# Mutating a nanobody against a bacterial DUF5615 domain-containing protein

Target sequence: MTLAFYMDEHIHKSITIGLRQRGIDVITVQEDNYTGKADPIILERATELQRVIFTQDEDFLVLANRFQAQGIYFTGVIFAHQQDVTVGNCIRDLELIAQVCEPQDCMNCVQYLPL

Starting nanobody, numbered sequentially: EVQLVESGGGLVQPGGSLRLSCAASGRITGILAMAWYRQAPGKGRELVAGILPFNARRYADSVKGRFTISRDNAKNTLYLQMNSLRPEDTAVYYCAAVSAGRYRGGGLDPDDMEYWGQGTLVTVSS

Modelled complex:
Amino acid sequence: MTLAFYMDEHIHKSITIGLRQRGIDVITVQEDNYTGKADPIILERATELQRVIFTQDEDFLVLANRFQAQGIYFTGVIFAHQQDVTVGNCIRDLELIAQVCEPQDCMNCVQYLPL
Amino acid sequence: EVQLVESGGGLVQPGGSLRLSCAASGRITGILAMAWYRQAPGKGRELVAGILPFNARRYADSVKGRFTISRDNAKNTLYLQMNSLRPEDTAVYYCAAVSAGRYRGGGLDPDDMEYWGQGTLVTVSS
Repeated sequence: MTLAFYMDEHIHKSITIGLRQRGIDVITVQEDNYTGKADPIILERATELQRVIFTQDEDFLVLANRFQAQGIYFTGVIFAHQQDVTVGNCIRDLELIAQVCEPQDCMNCVQYLPL
Repeated sequence: EVQLVESGGGLVQPGGSLRLSCAASGRITGILAMAWYRQAPGKGRELVAGILPFNARRYADSVKGRFTISRDNAKNTLYLQMNSLRPEDTAVYYCAAVSAGRYRGGGLDPDDMEYWGQGTLVTVSS
């Protein structure tokens, strides 16, 4: 089983395109019609869809920590500071994570990029 | 280059405990996975435990519930806590790592690992 991703609203579209070209199952917040929703709603939506969210928004780190402390289930968060990655780094690392990890590995966890 | 140095091996009685350490140095950024392997006399190297992204942990069936892998990123050190040791755990234990750029497969096969430590001997005997 490979992971599926949910791409946060502001993620560069080239990352989404690159992942899809490699056969990775990806949808975006925009395609799901969740643009502009509050971060907790977006994270809960990713969980409903059984997708790991990819984001560059530090607010998701705060939210993930809060869910962990409260025992609230989420599928997982992958976070990258915009200044720490390129489009190519994100595509490479997200593909590797999808290849080596399973949903239970990501559950209630945060992974930083670059790897 | 990444350098891996194991320590903590020794002689212990059955039922005892040991904690192995693997200090990593050099260019340690971009490591996809780190793992412990072991090699008993006359046998090949086998996976004992590994750490993957999300801090996901993998264990050989023979050690589940007895061994715990962990990593201290601040010290760049991988640990293996070994409890309830048995004579069949006697082996040379190796630390290994693979970078994201060199990883080519889905498993933690020894042939997929890029860097290896020198090994530390664990003997479990009464």

All structures and binding effects here are computed rather than measured, and may be mistaken.

## A56R

Introducing A56R is predicted to lower binding sharply. Ala56, in the binder's CDR2, rests against target Asp105, and the mutant has no reliable docked structure. Arginine complements aspartate in charge, but may be too large here.

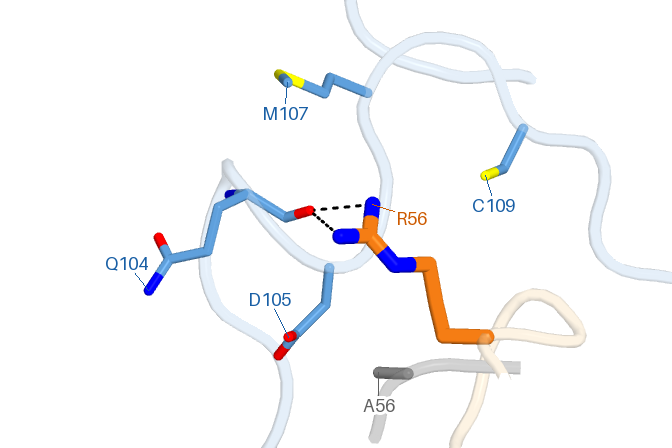
A56R near target Gln104 and Asp105, with the old side chain gray, the new one orange and target residues blue. In every panel, a dashed line is a polar contact in that particular model; the discussion ignores those that don't recur across predictions.

## P53L

The P53L mutant is computed to bind more weakly than the incumbent, the best design so far. Binder Pro53 lies against target Ile97, Val100, Cys101 and Leu115. Leucine trades Val100 and Cys101 for target Gln111, while binder Phe54 gains Cys101 and binder Leu32 loses Val100. The compact ring probably fits this hydrophobic patch better.

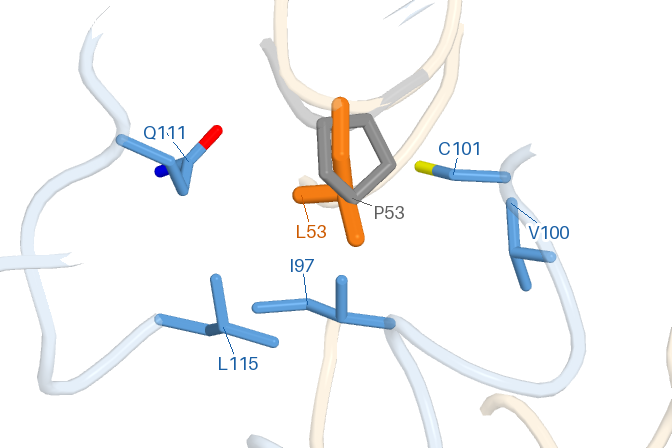
P53L among target Ile97, Val100, Cys101, Gln111 and Leu115.

## L32F

The prediction for L32F is essentially no change, so the incumbent stays. Leu32 in CDR1 touches target Val100. Phenylalanine also reaches target Leu96 and Leu115, but binder Pro53 loses Val100, which may cancel the benefit.

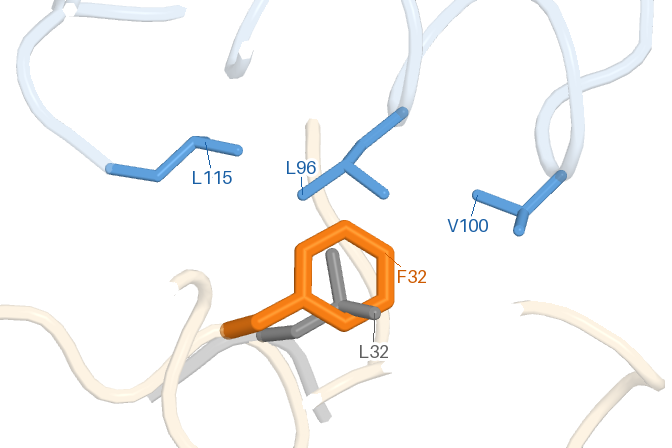
L32F beside target Leu96, Val100 and Leu115.

## I31V+A100Y

With I31V+A100Y in place, the binder is expected to fall far behind the incumbent. Binder Ile31 and Ala100 only graze target Leu115 and Leu96, respectively, and the mutant cannot be placed with confidence. Tyrosine may crowd the target helix, but neither mutation is tested alone.

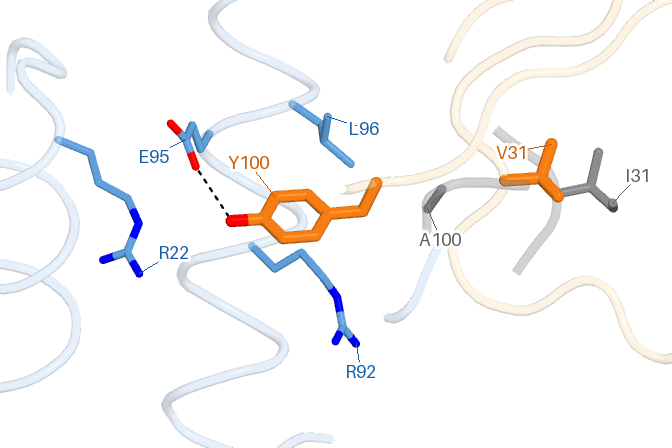
I31V+A100Y with target Arg92, Glu95 and Leu96.

## R58A

Introducing R58A greatly lowers predicted binding. Arg58 in CDR2 forms a salt bridge with target Asp105. Alanine has neither the charge nor the reach for this, and no dependable binding mode emerges.

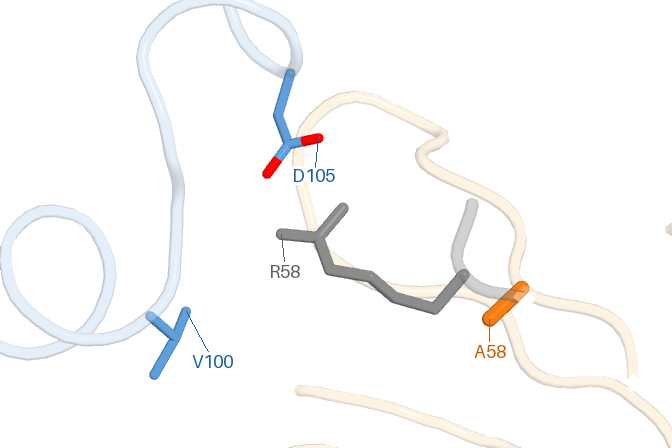
R58A near target Val100 and Asp105.

## F54L

The F54L mutant is modelled as binding far more weakly than the incumbent. Phe54 in CDR2 nestles between the target's helical Ile97, Asp105 and Cys106 and its strand residues Ile78, Cys109, Val110 and Gln111, with its backbone hydrogen-bonded to Gln111. Leucine leaves the docking uncertain, perhaps because it cannot fill this space as a flat ring does.

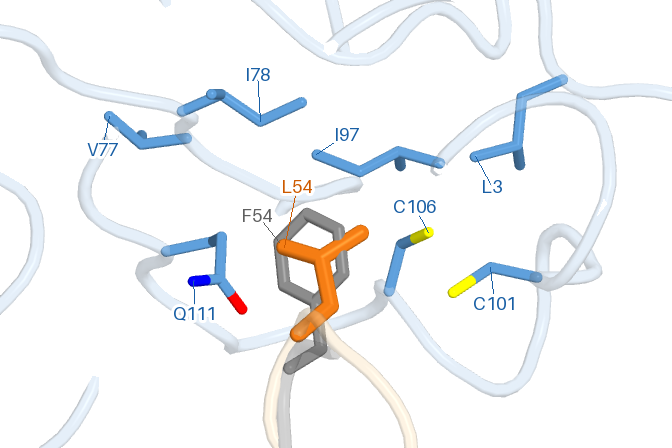
F54L among target Ile78, Ile97, Cys106 and Gln111.

## R58T

The prediction for R58T is a large loss. Threonine is polar, but too short and uncharged to reproduce binder Arg58's salt bridge with target Asp105. The modelled complex is again unreliable.

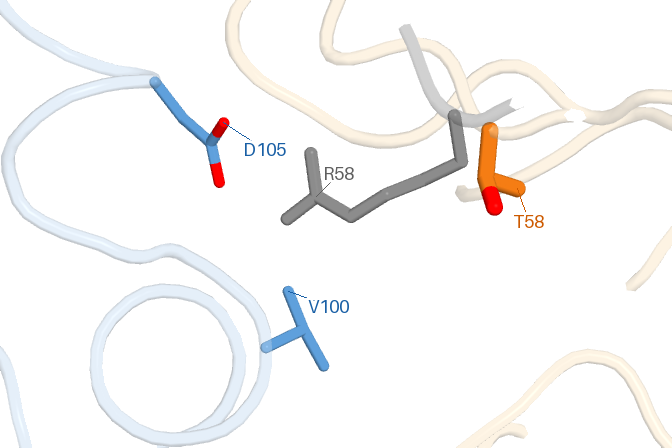
R58T near target Val100 and Asp105.

## A100P

With A100P in place, the binder is predicted to outbind the incumbent, and replaces it. Ala100 in CDR3 merely brushes target Leu96, whereas proline sits against target Arg92 and Leu115. Binder Leu52 also gains target Val100, and binder Pro53 gains target Gln111. Proline restricts the backbone, and may hold CDR3 in a shape that seats CDR2 better too.

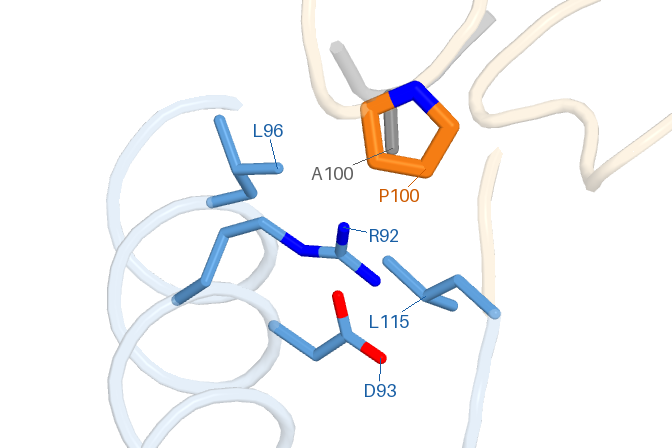
A100P beside target Arg92, Leu96 and Leu115.

## F54I+P100A

Introducing F54I+P100A is expected to weaken binding severely, and yields no trustworthy complex. The binder gives up both the ring lodged near target Ile78 and Cys106 and the proline against target Arg92 and Leu115. Earlier mutants suggest that both changes hurt, though their shares are unknown.

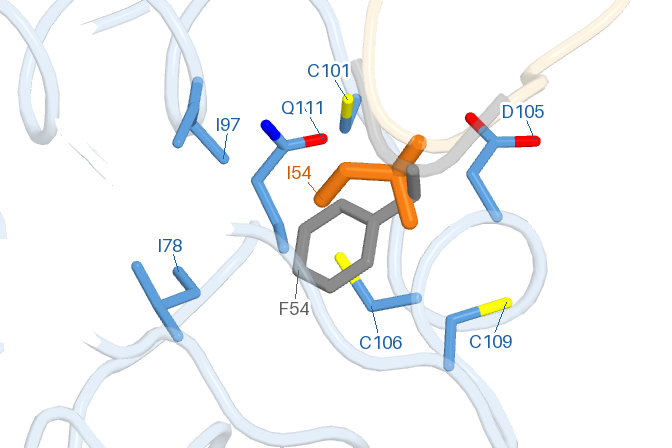
F54I among target Ile78, Ile97, Cys106 and Gln111.

## L32F in the A100P background

This mutant is computed to bind more weakly than the incumbent. Binder Leu32 now already touches target Leu96 and Val100. Phenylalanine exchanges Val100 for target Leu115, and binder Leu52 and Pro53 lose Val100 as well. A formerly neutral mutation can thus become costly, apparently because there is more packing to disturb.

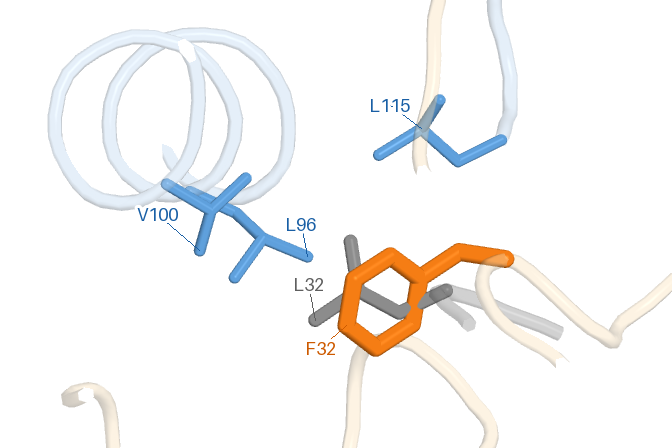
L32F with target Leu96, Val100 and Leu115.

## L52I

The prediction for L52I is a loss. Leu52 in CDR2 contacts Val100 on the target helix, while isoleucine contacts Cys101 in the adjoining loop. Branching closer to the backbone seems to put the same hydrophobic bulk in a less useful place.

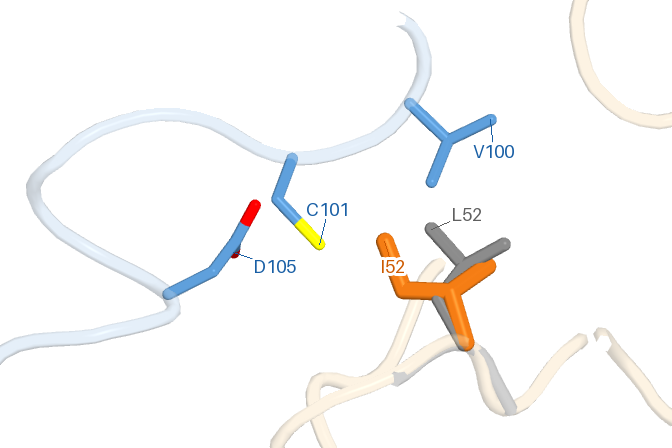
L52I near target Val100 and Cys101.

## P100I

With P100I in place, the binder is expected to underperform the incumbent. Isoleucine keeps proline's contacts with target Arg92 and Leu115 and adds Leu96, but binder Leu52 loses target Val100. Loop shape plausibly matters more here than added hydrophobic surface.

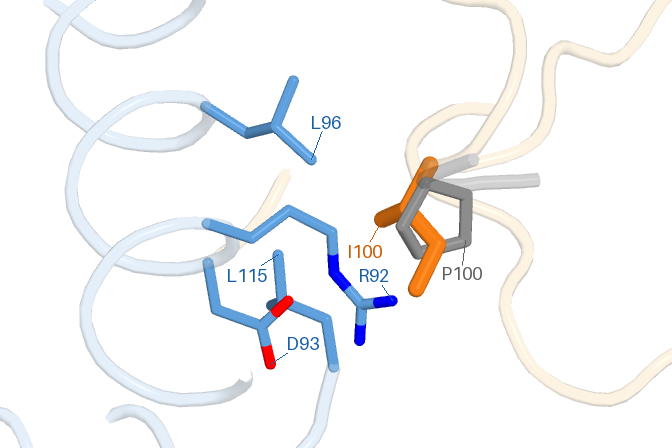
P100I beside target Arg92, Leu96 and Leu115.

## R58K

Introducing R58K lowers predicted binding steeply. Lysine preserves the salt bridge with target Asp105, so the contacts do not explain the loss. Taken with alanine and threonine, it suggests a need for arginine's flat guanidinium group, beyond positive charge alone.

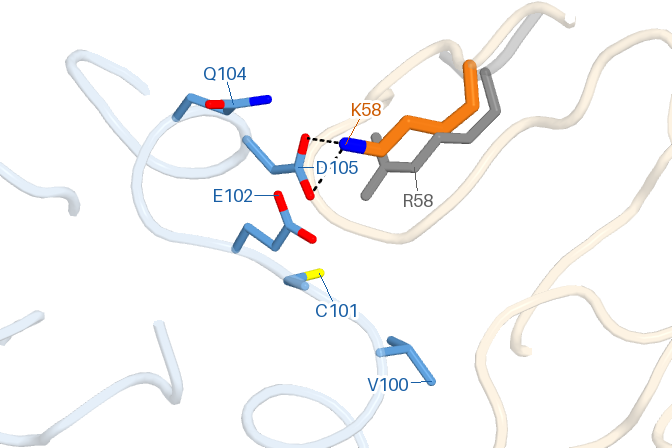
R58K near target Glu102, Gln104 and Asp105.

## A33M+G101E

The A33M+G101E mutant is modelled as binding more strongly than the incumbent, and takes its place. Neither original binder residue contacts the target consistently. Now Met33 in CDR1 lays its flexible, nonpolar chain against target Val100, and Glu101 in CDR3 forms a salt bridge with target Arg92. Both pairings make chemical sense, but neither can be credited separately.

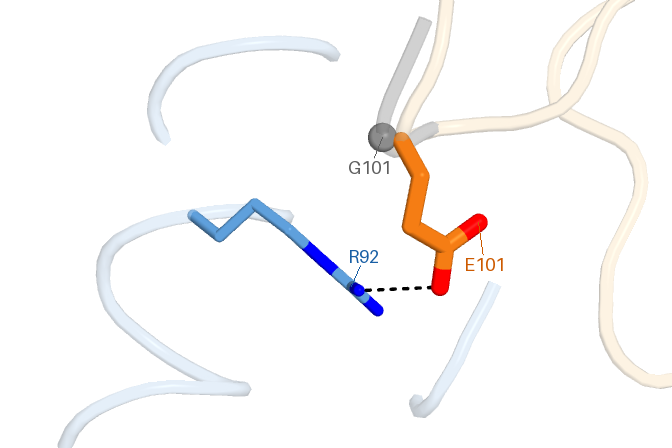
G101E with target Arg92.

## G30D

The prediction for G30D is a loss. Gly30 in CDR1 lightly touches target Leu115. Aspartate finds no lasting partner, and binder Pro53 loses target Gln111. The loop may need glycine's flexibility, or a negative charge may be unwelcome beside the target's C-terminal leucine.

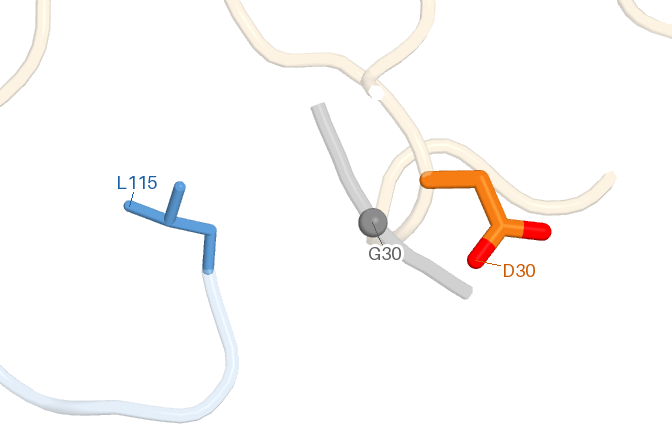
G30D near target Leu115.

## F54W

With F54W in place, the binder is predicted to trail the incumbent by a wide margin. Tryptophan keeps target Ile78 and Gln111 but leaves Asp105, Cys106, Cys109 and Val110 for Ile97 and Leu115. A hydrogen bond to the backbone of target Tyr112 replaces the one to Gln111. Binder Pro53 also loses Gln111, and binder Pro100 loses Leu115. The larger ring apparently cannot sit where phenylalanine does.

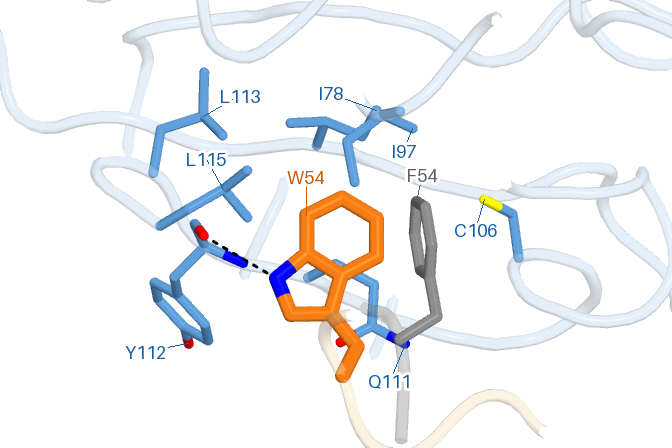
F54W among target Ile78, Ile97, Gln111, Tyr112 and Leu115.

## D109S

Introducing D109S is expected to leave binding about the same, and the incumbent stays. Neither aspartate nor serine at this CDR3 position engages the target steadily, which probably explains why removing the charge matters little.

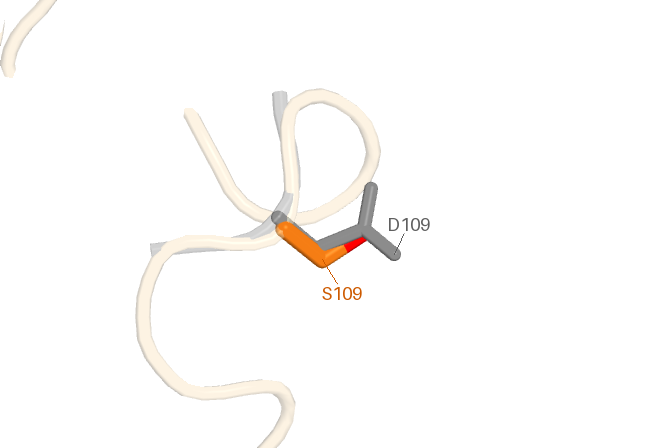
D109S, with no target residue close enough to draw.

## A33M+A100P+G101E

The best design overall carries A33M+A100P+G101E. It is predicted to bind far better than the starting nanobody, and its interface is modelled with confidence.

Final sequence: EVQLVESGGGLVQPGGSLRLSCAASGRITGILMMAWYRQAPGKGRELVAGILPFNARRYADSVKGRFTISRDNAKNTLYLQMNSLRPEDTAVYYCAAVSPERYRGGGLDPDDMEYWGQGTLVTVSS

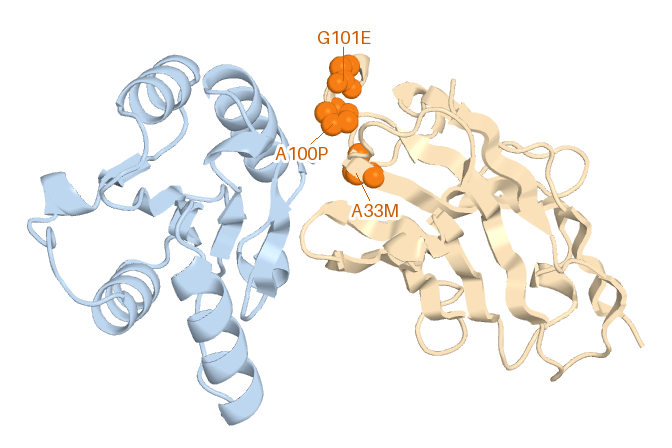
The final complex, with the target pale blue, the binder pale orange and the mutated side chains as orange spheres.

## What the target wants from a binder

The predictions favor an interface anchored by CDR2, with Phe54 between the target's helices and strands, Arg58 paired with target Asp105, and a small residue at position 56. Around target Val100, they favor closely fitted hydrophobic side chains, namely binder Leu32, Leu52 and Pro53. They also favor binder Pro100 against target Arg92 and Leu115 and, as a pair, binder Met33 on target Val100 with binder Glu101 opposite Arg92.

The changes to avoid in the binder are aliphatic or larger aromatic residues at 54, replacement of Arg58 even by lysine, arginine at 56 and aspartate at 30. Extra hydrophobic bulk brings no predicted gain when it costs other binder residues their contact with target Val100.